The surface that this binder covers is strongly basic. Arginines and lysines from helices, strands and loops surround a smaller patch of greasy side chains, mostly phenylalanine, leucine and isoleucine, with one aspartate among the helical residues. It belongs to the Ribonuclease P protein component from Bacteria division WOR-3; in bacteria, this protein partners the RNA that trims precursor tRNAs.

Target sequence: MVVRDLKKGNKREYSLPKSERLRGKREIDTLFSTGKRFRSGKILFIYLPATEQRAGFFASRKVGGAAKRNRVKRILREAYRMNKTIFKGLRIIFLAQENIEFKEAVEAIKSFPEGR

The binder was a nanobody, a single antibody domain that reaches its target mainly through three loops, CDR1, CDR2 and CDR3.

Starting nanobody: QVQLQESGGGLVQAGGSLRLSCAVSGSGIIVDIMGWYRQAPGKQREFVASITSGGNTEYRDSVKGRFTISRDNAKNTVYLQMNSLKPEDTAVYYCNALVRDADDGIDVDDYWGQGTQVTVSS

The predicted pose of the binder on its target:
């Protein structure tokens, strides 16, 4: 795990508060049913324009059991937190379609077309 | 429990047409996104087309204007109409579906069919 020691004074820069997470079933359903798709590396991105930036993190069952899927979701969240500005103006789902490491997640995320 | 069955492949002359079908079977599921990928011998699998349950379509650039994806949500079936086929379209075509539990909607499953051969001869 790539770790940077984020102090409380800097938590807003790299944090992911609840208001920035996709949480409601209706919001998630809308993204899956109408969202645009972008594919990079092992990640499928599903997104819509929005005034409030929100992100959700999913892992395919192909990743493995619950522990492995939770680890992958944490990797996605961590990579997102460090690169949030790429996704300004979007509600977005990150779906890891297979097991993924932090470097791979960052590379896939950085290829996302900004301003699209 | 969830199964994908492709059909409609075969041998066709260049310039010809084929229509692929893929039905998703299973109870208590939402089929969010269905699509097609293809893999030619010795090459990596590549995206061809996808469609969401709301009808949003996406195509690989090399097939735009020649291929049309559609779906019947009542039957959980996706179709790929392939026109103006070229030898470079020769591949095994795989159906893909993103599926969630209809009641919970928390976990996403990513299912693949066994593939159907499309061969385009000159």
């Amino acid at each position: 795990m790539v770790v940077r020691d984020l102090k409380k004074g800097n938590k807003r820069e790299y944090s992911l508060p609840k208001s920035e997470r996709l949480r409601g079933k209706r919001e998630i359903d809308t993204l899956f049913s109408t969202g645009k798709r972008f594919r990079s590396g092992k990640i499928l991105f599903i997104y819509l324009p929005a005034t409030e930036q929100r992100a959700g993190f999913f892992a395919s069952r192909k990743v493995g059991g619950a522990a492995k899927r939770n680890r992958v979701k944490r990797i996605l969240r961590e990579a997102y937190r460090m690169n949030k500005t790429i996704f300004k103006g979007l509600r977005i789902i990150f779906l890891a379609q297979e097991n993924i490491e932090f470097k791979e997640a960052v590379e896939a995320i950085k290829s996302f077309p900004e301003g699209r | 429990q969830v199964q994908l069955q492709e059909s409609g492949g075969g041998l066709v002359q260049a310039g010809g047409s084929l229509r692929l079908s893929c039905a998703v079977s299973g109870s208590g599921i939402i089929v969010d996104i269905m699509g097609w990928y293809r893999q030619a011998p010795g090459k990596q699998r590549e995206f061809v087309a996808s469609i969401t349950s709301g009808g949003n379509t996406e195509y690989r650039d090399s097939v735009k204007g020649r291929f049309t994806i559609s779906r019947d949500n009542a039957k959980n079936t996706v179709y790929l109409q392939m026109n103006s086929l070229k030898p470079e379209d020769t591949a095994v075509y795989y159906c893909n579906a993103l599926v969630r539990d209809a009641d919970d909607g928390i976990d996403v499953d990513d299912y693949w069919g066994q593939g159907t051969q499309v061969t385009v001869s000159s």

Numbering ran sequentially along each chain as shown, not by an antibody scheme. Every structure, contact and outcome here was computed; nothing was tested at the bench, so whether any of these designs truly binds is unknown. Each variant was compared with the incumbent, the best design up to that point. Each is introduced before its result, which leaves room for a guess.

The first variant was Asn56Gly, in CDR2. Asn56 hydrogen-bonded to target Arg37, on a strand, through both its backbone and its side chain. The variant was inferior by the score, and the starting design remained the incumbent. Gly56 kept the backbone hydrogen bond but had no side chain to supply the other, which probably accounts for the predicted loss.

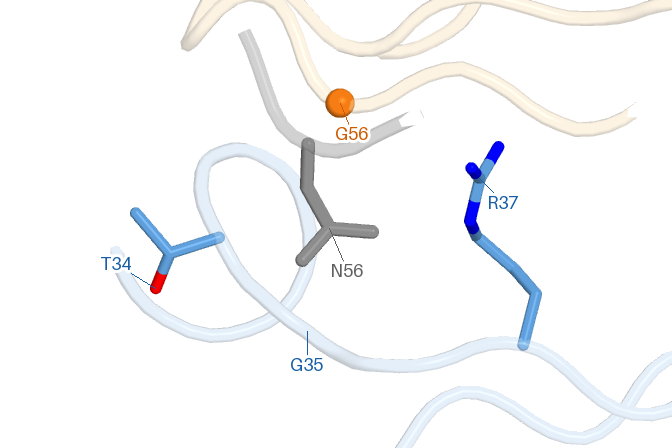
Close-up of Asn56Gly, with the old side chain in gray, the new one in orange and the target's Thr34, Gly35 and Arg37 in blue. Only one of the repeated predictions is pictured each time, with dashes for its possible hydrogen bonds; the text goes by what most predictions agree on, which may be fewer bonds.

Next came Arg100Ile, in CDR3. Arg100 formed a salt bridge with target Asp29 and lay against target Phe32, both on a helix. Predicted binding was greatly reduced, so the replacement was dropped. Ile100 still rested on Phe32, but the salt bridge was gone. An uncharged side chain cannot pair with an aspartate, and that is the likeliest reason. Elsewhere, the binder's Glu58 also lost its salt bridge with target Arg37.

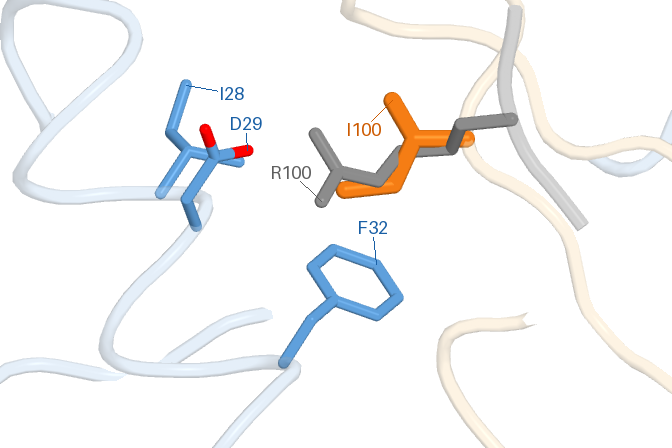
Close-up of Arg100Ile, with the target's Ile28, Asp29 and Phe32.

Position 56 then returned with a different side chain, Asn56Ser. The incumbent still had Asn56, with its two kinds of hydrogen bond to target Arg37. This variant was superior by the score and became the new incumbent, carrying Ser56 forward. Ser56 kept both bonds to Arg37, added a side-chain hydrogen bond to the backbone of target Gly35, and touched target Thr34. A small polar side chain seemed to suit this spot, offering a hydrogen bond without much bulk.

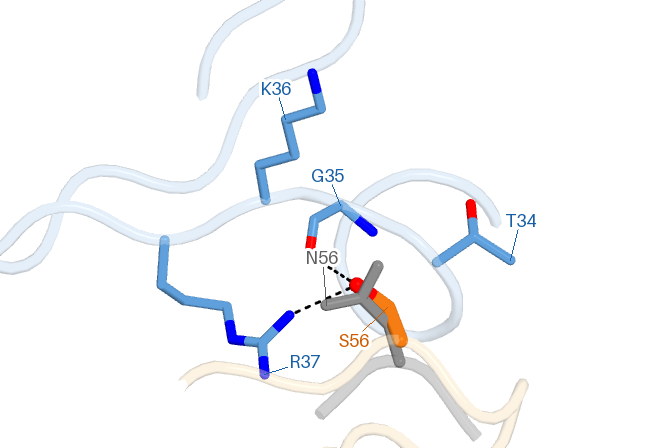
Close-up of Asn56Ser, with the target's Thr34, Gly35, Lys36 and Arg37.

The following variant was Asp110Thr, near the end of CDR3. Asp110 made a salt bridge with target Lys62 and a hydrogen bond to target Ser60. Predicted binding was essentially unchanged, and the incumbent stayed. Thr110 held Lys62 only through a backbone hydrogen bond, while the neighboring Asp109 picked up a salt bridge with the same lysine. That second acid may have made up for the missing charge.

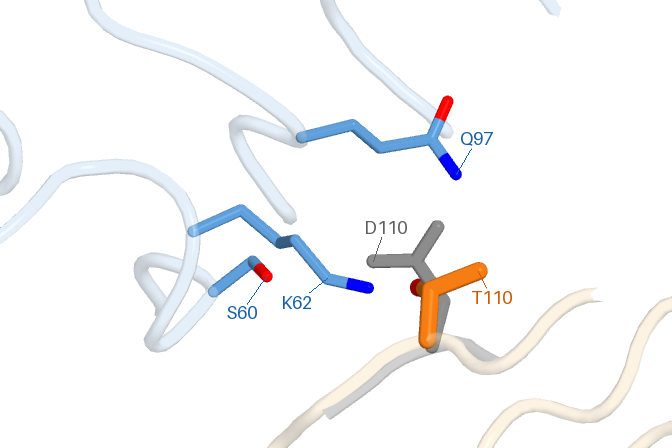
Close-up of Asp110Thr, with the target's Ser60, Lys62 and Gln97.

Gly54Glu went back to CDR2. Gly54 met target Ser33, at the helical edge of the site, through a hydrogen bond between the two backbones. The replacement was predicted to be strongly deleterious, and it was not kept. The model no longer settled on a trustworthy placement for the nanobody, so there were no new contacts to interpret. Glutamate is much larger than glycine, and its bulk may have been hard to fit here.

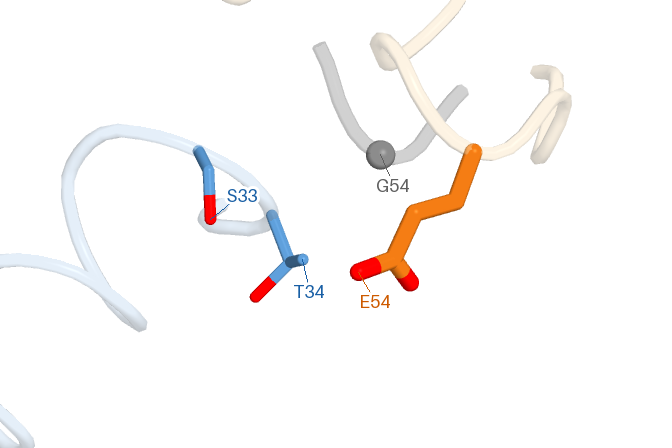
Close-up of Gly54Glu, with the target's Ser33 and Thr34.

Then three CDR2 replacements were made together: Ser50Asp/Ser53Thr/Glu58Val. Ser50 hydrogen-bonded to target Arg37, Ser53 only grazed target Ser33, and Glu58 formed salt bridges with target Arg37 and Arg39, two strand residues. The variant brought a predicted gain, and all three replacements entered the incumbent. Asp50 now bridged both arginines, Thr53 still only grazed Ser33, and Val58 kept contact with Arg37 but carried no charge. An acid at position 50 plainly suited two arginines, though this variant alone could not say which replacement deserved the credit.

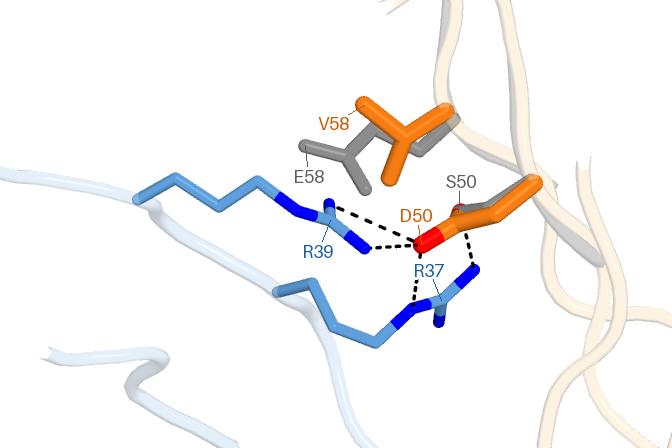
Close-up of Ser50Asp and Glu58Val, with the target's Arg37 and Arg39.

Another triple followed, Asp50Ser/Val108Asp/Asp110Glu. Asp50 held target Arg37 and Arg39 by salt bridges. In CDR3, Val108 sat against the greasy target residues Phe58 and Leu95 and shared a backbone hydrogen bond with target Arg61, while Asp110 contacted target Ser60 and Lys62. By the score, this variant was far inferior, and the incumbent stood. The modelled interface was too uncertain to read. Removing the acid at 50 and placing one against a greasy patch were both plausible causes, but the combination could not separate them.

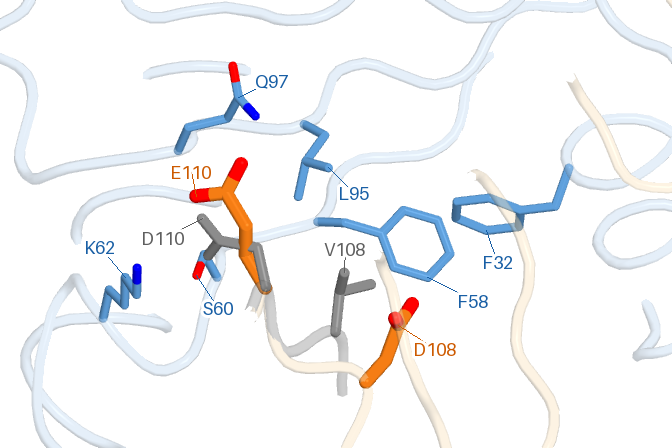
Close-up of Val108Asp and Asp110Glu, laid onto the earlier design's pose, with the target's Phe32, Phe58, Ser60, Lys62, Leu95 and Gln97.

Asp50Ser was next tried alone. As before, the residue being replaced was the one paired with target Arg37 and Arg39. The result was a large predicted loss, and Asp50 stayed. Again the model gave no dependable pose. This single replacement was therefore enough to undo the incumbent, probably because serine brings no negative charge to the two arginines, and Val58 could not supply one either.

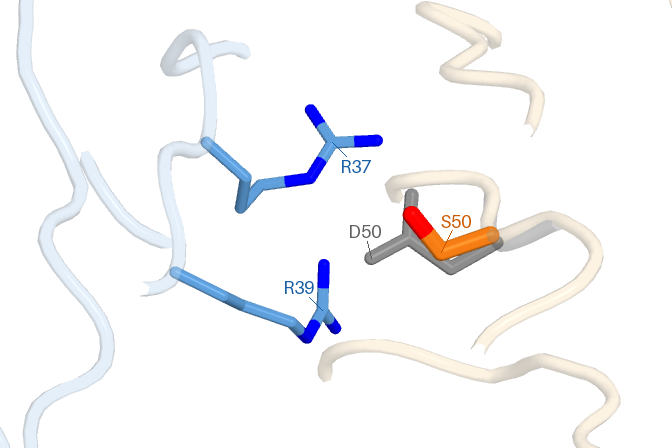
Close-up of Asp50Ser, laid onto the earlier design's pose, with the target's Arg37 and Arg39.

The next variant, Ile33Trp/Thr57Ile/Leu98Glu, spanned all three loops. Ile33 in CDR1 rested on target Arg37, Thr57 in CDR2 came only marginally near the same arginine, and Leu98 in CDR3 lay against target Leu95, on a strand. Predicted binding was sharply reduced, and none of the three was adopted. No contacts could be read with confidence. A charged glutamate facing a leucine is an unfavorable exchange on general grounds, but its share of the loss remained unknown.

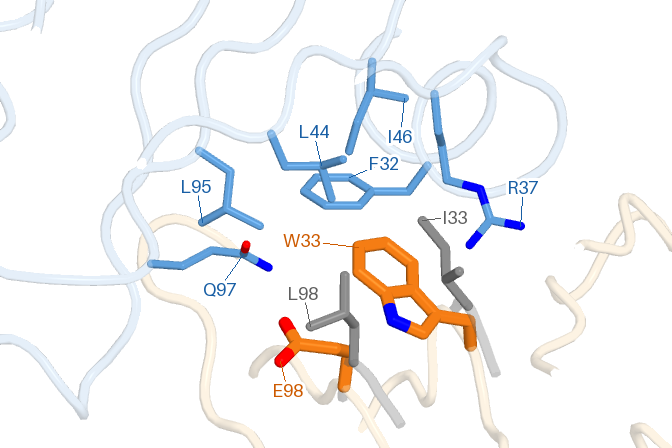
Close-up of Ile33Trp and Leu98Glu, with the target's Phe32, Arg37, Leu44, Ile46, Leu95 and Gln97.

Asp32Val/Thr52Tyr/Gly55Gln came after that. Asp32 in CDR1 lay against target Phe32. Thr52 in CDR2 touched target Ser33 and Arg37, and its side chain hydrogen-bonded to the backbone of Ser33. Gly55 had only a fleeting contact with Ser33. This combination was predicted to be highly deleterious, so the incumbent was untouched. With no reliable pose, the contacts could not explain the loss. Tyrosine and glutamine are both much larger than the residues they replaced, so crowding was possible.

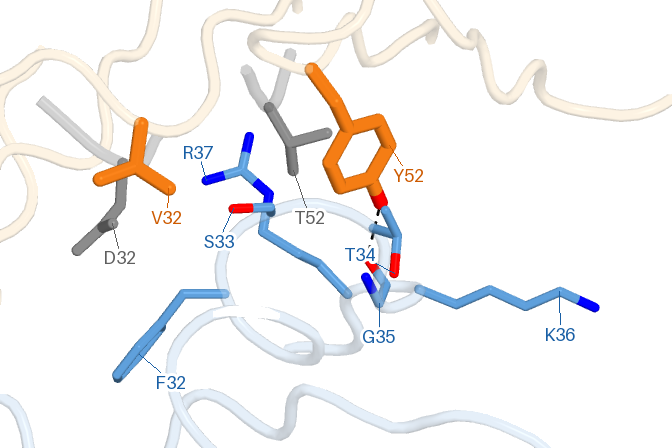
Close-up of Thr52Tyr and Asp32Val, with the target's Phe32, Ser33, Thr34, Gly35, Lys36 and Arg37.

Position 54 came up again with Gly54Asn. Gly54 still made its backbone-to-backbone hydrogen bond with target Ser33. The replacement was predicted to be neutral, and glycine was retained. Asn54 hydrogen-bonded through its side chain to the backbone of Ser33 and touched target Thr34, while Asp107, in CDR3, lost its salt bridges with target Arg61 and Arg69. Those changes may have offset one another. Asparagine is smaller than glutamate and uncharged, which might be why it was tolerated here.

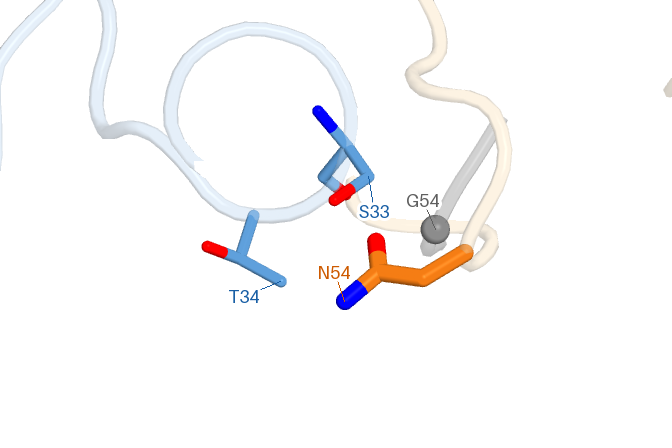
Close-up of Gly54Asn, with the target's Ser33 and Thr34.

Val58Glu restored the original residue at one position of the earlier CDR2 triple, now with Asp50 in place. Val58 made only a greasy contact with target Arg37. The variant was superior by the score and became the incumbent, with Glu58 carried forward. Glu58 did not rebuild its old salt bridges; instead, its side chain hydrogen-bonded to the backbone of Arg37 while still resting on that residue. A polar, acidic side chain apparently offered this basic strand more than valine could. The improvement came even though Asp107 and Asp109 each gave up a salt bridge, with target Arg69 and Arg61 respectively.

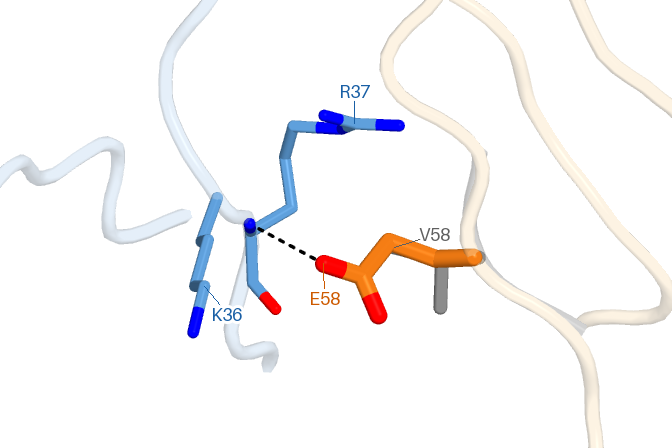
Close-up of Val58Glu, with the target's Lys36 and Arg37.

That raised a fair question: with an acid back at 58, was the one at 50 still needed? Asp50Ser was tried once more, removing the salt bridges to target Arg37 and Arg39. It was again far inferior by the score, and Asp50 remained. This time the pose was readable. Ser50 hydrogen-bonded to Arg37, and Glu58 regained salt bridges with both arginines but lost its hydrogen bond to the Arg37 backbone. One acid seemingly could not do the work of two.

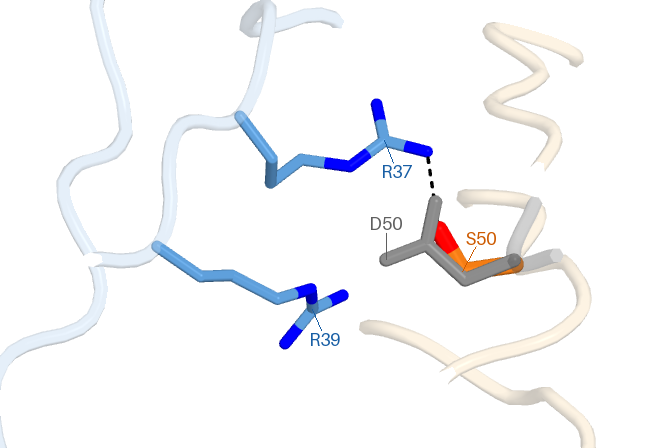
Close-up of Asp50Ser, with the target's Arg37 and Arg39.

Glu58His tested the neighboring acid. Glu58 was holding target Arg37 through contact and a hydrogen bond to its backbone. There was a predicted loss, plain but not among the largest, and the incumbent kept Glu58. His58 made only slight contact with Arg37 and Arg39. Histidine lacks glutamate's negative charge, a likely disadvantage beside two arginines. A salt bridge regained between Asp109 and target Arg61 did not rescue the variant.

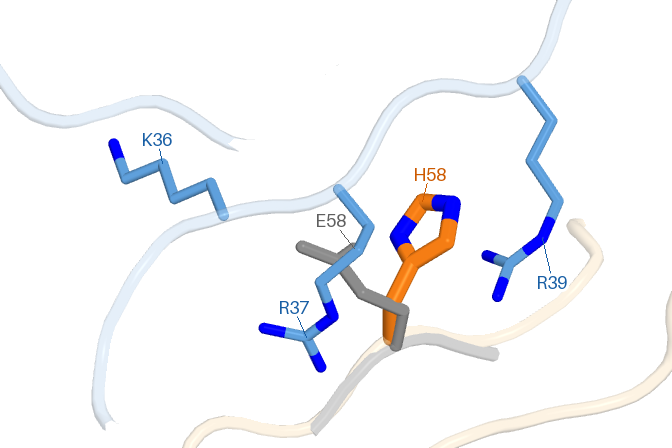
Close-up of Glu58His, with the target's Lys36, Arg37 and Arg39.

Thr53Ser reversed another part of the CDR2 triple. Thr53 had no more than a glancing contact with target Ser33. Predicted binding was unchanged, so the incumbent kept Thr53. Ser53 made the same faint contact. The two side chains are small and polar, and at this margin of the interface neither seemed to matter much.

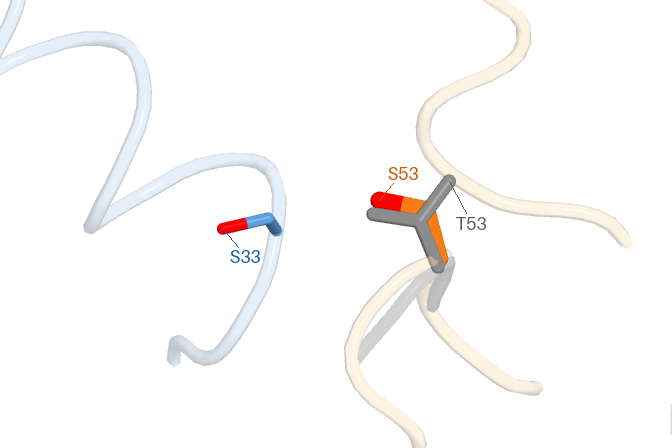
Close-up of Thr53Ser, with the target's Ser33.

Asp32His/Ile106Met/Asp110Ser combined CDR1 with CDR3. Asp32 lay against target Phe32, Ile106 was only just within reach of target Phe58, and Asp110 hydrogen-bonded to target Lys62 through its backbone. Together, the replacements were predicted to be neutral, and none was carried forward. His32 kept its contact with Phe32, and Met106 reached target Ile28, Phe58 and Lys73, with backbone hydrogen bonds to target Ala59 and Lys73. Ser110 had no lasting contact, and Val108 drew away from Phe58. Gains and losses may have balanced, but the individual effects stayed hidden.

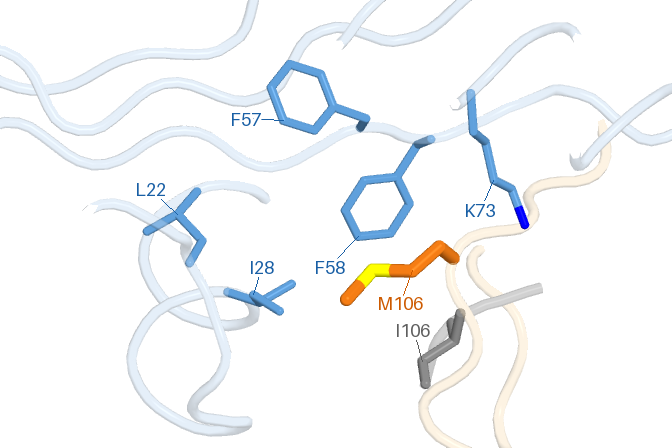
Close-up of Ile106Met, with the target's Leu22, Ile28, Phe57, Phe58 and Lys73.

Asp32Tyr/Ile33Phe/Asp109Trp put three aromatic side chains into the binder. Asp32 touched target Phe32, Ile33 touched target Arg37, and Asp109 in CDR3 touched target Arg61. The variant was inferior by the score and was set aside. Yet Tyr32 gained a hydrogen bond to target Asp29, Phe33 extended to target Leu44 and Ile46, and Trp109 stayed on Arg61. Against that, Arg100 lost its contact with Phe32. The contacts did not clearly explain the result, and more aromatic surface was evidently no guarantee of a better prediction.

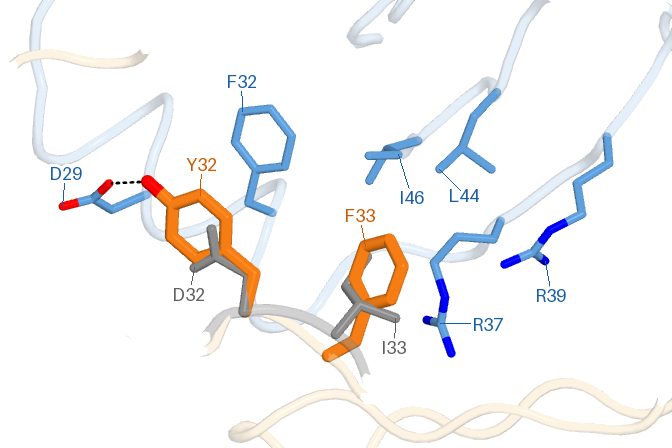
Close-up of Ile33Phe and Asp32Tyr, with the target's Asp29, Phe32, Arg37, Arg39, Leu44 and Ile46.

Asp50Glu/Glu58Pro/Leu98Gly altered three contact positions together. Asp50 bridged target Arg37 and Arg39, Glu58 held Arg37, and Leu98 lay against target Phe32 and Leu95. A large predicted loss followed, and the incumbent was unchanged. The pose was again too uncertain to interpret. Proline lacks glutamate's charge and glycine lacks leucine's greasy side chain, so both probably hurt. Whether glutamate could replace aspartate at 50 was left open.

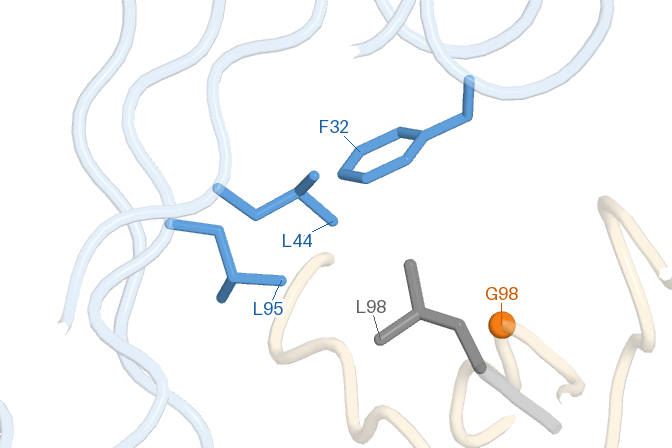
Close-up of Leu98Gly, with the target's Phe32, Leu44 and Leu95.

Val108Thr replaced a CDR3 residue that lay against target Phe58 and Leu95 and shared a backbone hydrogen bond with target Arg61. The outcome was neutral by the score, and Val108 stayed. Thr108 lost Phe58 but kept Leu95, and its backbone bonded to both Ala59 and Arg61 of the target. Threonine is close to valine in size, which may be why the exchange was tolerated.

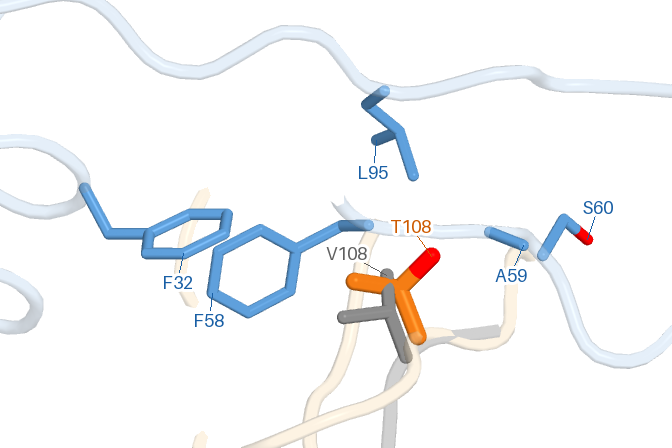
Close-up of Val108Thr, with the target's Phe32, Phe58, Ala59, Ser60 and Leu95.

The best design overall was therefore the incumbent set by Val58Glu. Relative to the start, it carried Ser50Asp, Ser53Thr and Asn56Ser, with the original Glu58 back in place. Its predicted binding was far better than the starting design's, and its interface was modelled with confidence.

Final nanobody: QVQLQESGGGLVQAGGSLRLSCAVSGSGIIVDIMGWYRQAPGKQREFVADITTGGSTEYRDSVKGRFTISRDNAKNTVYLQMNSLKPEDTAVYYCNALVRDADDGIDVDDYWGQGTQVTVSS

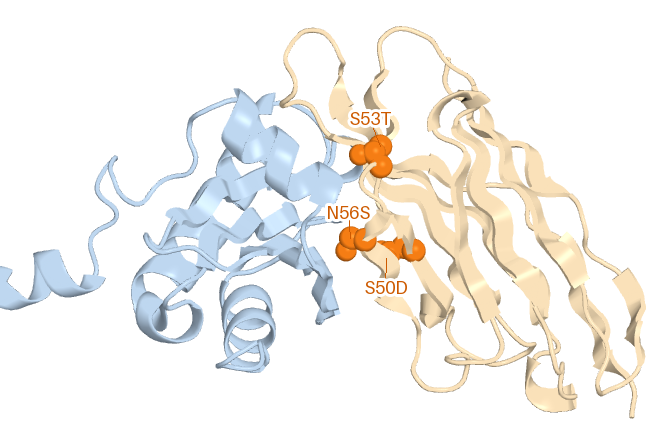
The whole final complex, with the target in pale blue, the binder in pale orange and the side chains that differ from the start shown as orange spheres.

What, then, did this target want from a binder? Above all, the predictions favored acids facing its basic strand. Asp50, paired with target Arg37 and Arg39, was the clearest case: serine there cost a great deal whether valine or glutamate stood at 58. Glutamate at 58 was the best of the side chains tried alone beside Asp50, ahead of valine and histidine.

Position 56 favored a small side chain able to hydrogen-bond, with serine ahead of asparagine and asparagine ahead of glycine. At 54, glycine and asparagine scored alike, whereas glutamate was heavily penalized. Position 53 accepted serine or threonine equally.

Across the rest of the site, the predictions favored keeping a positive charge at 100 to meet target Asp29. They also suggested keeping Leu98 against the greasy patch of Phe32 and Leu95, although that residue was changed only in company. Position 108 tolerated valine or threonine, and 110 accepted threonine in place of aspartate.

The things to avoid were stripping the acids from 50 and 58, losing the positive charge at 100, and putting glutamate at 54. Large side chains at 33 and 52, and an acid at 98 or 108, appeared only in losing combinations, so they called for caution rather than a firm rule.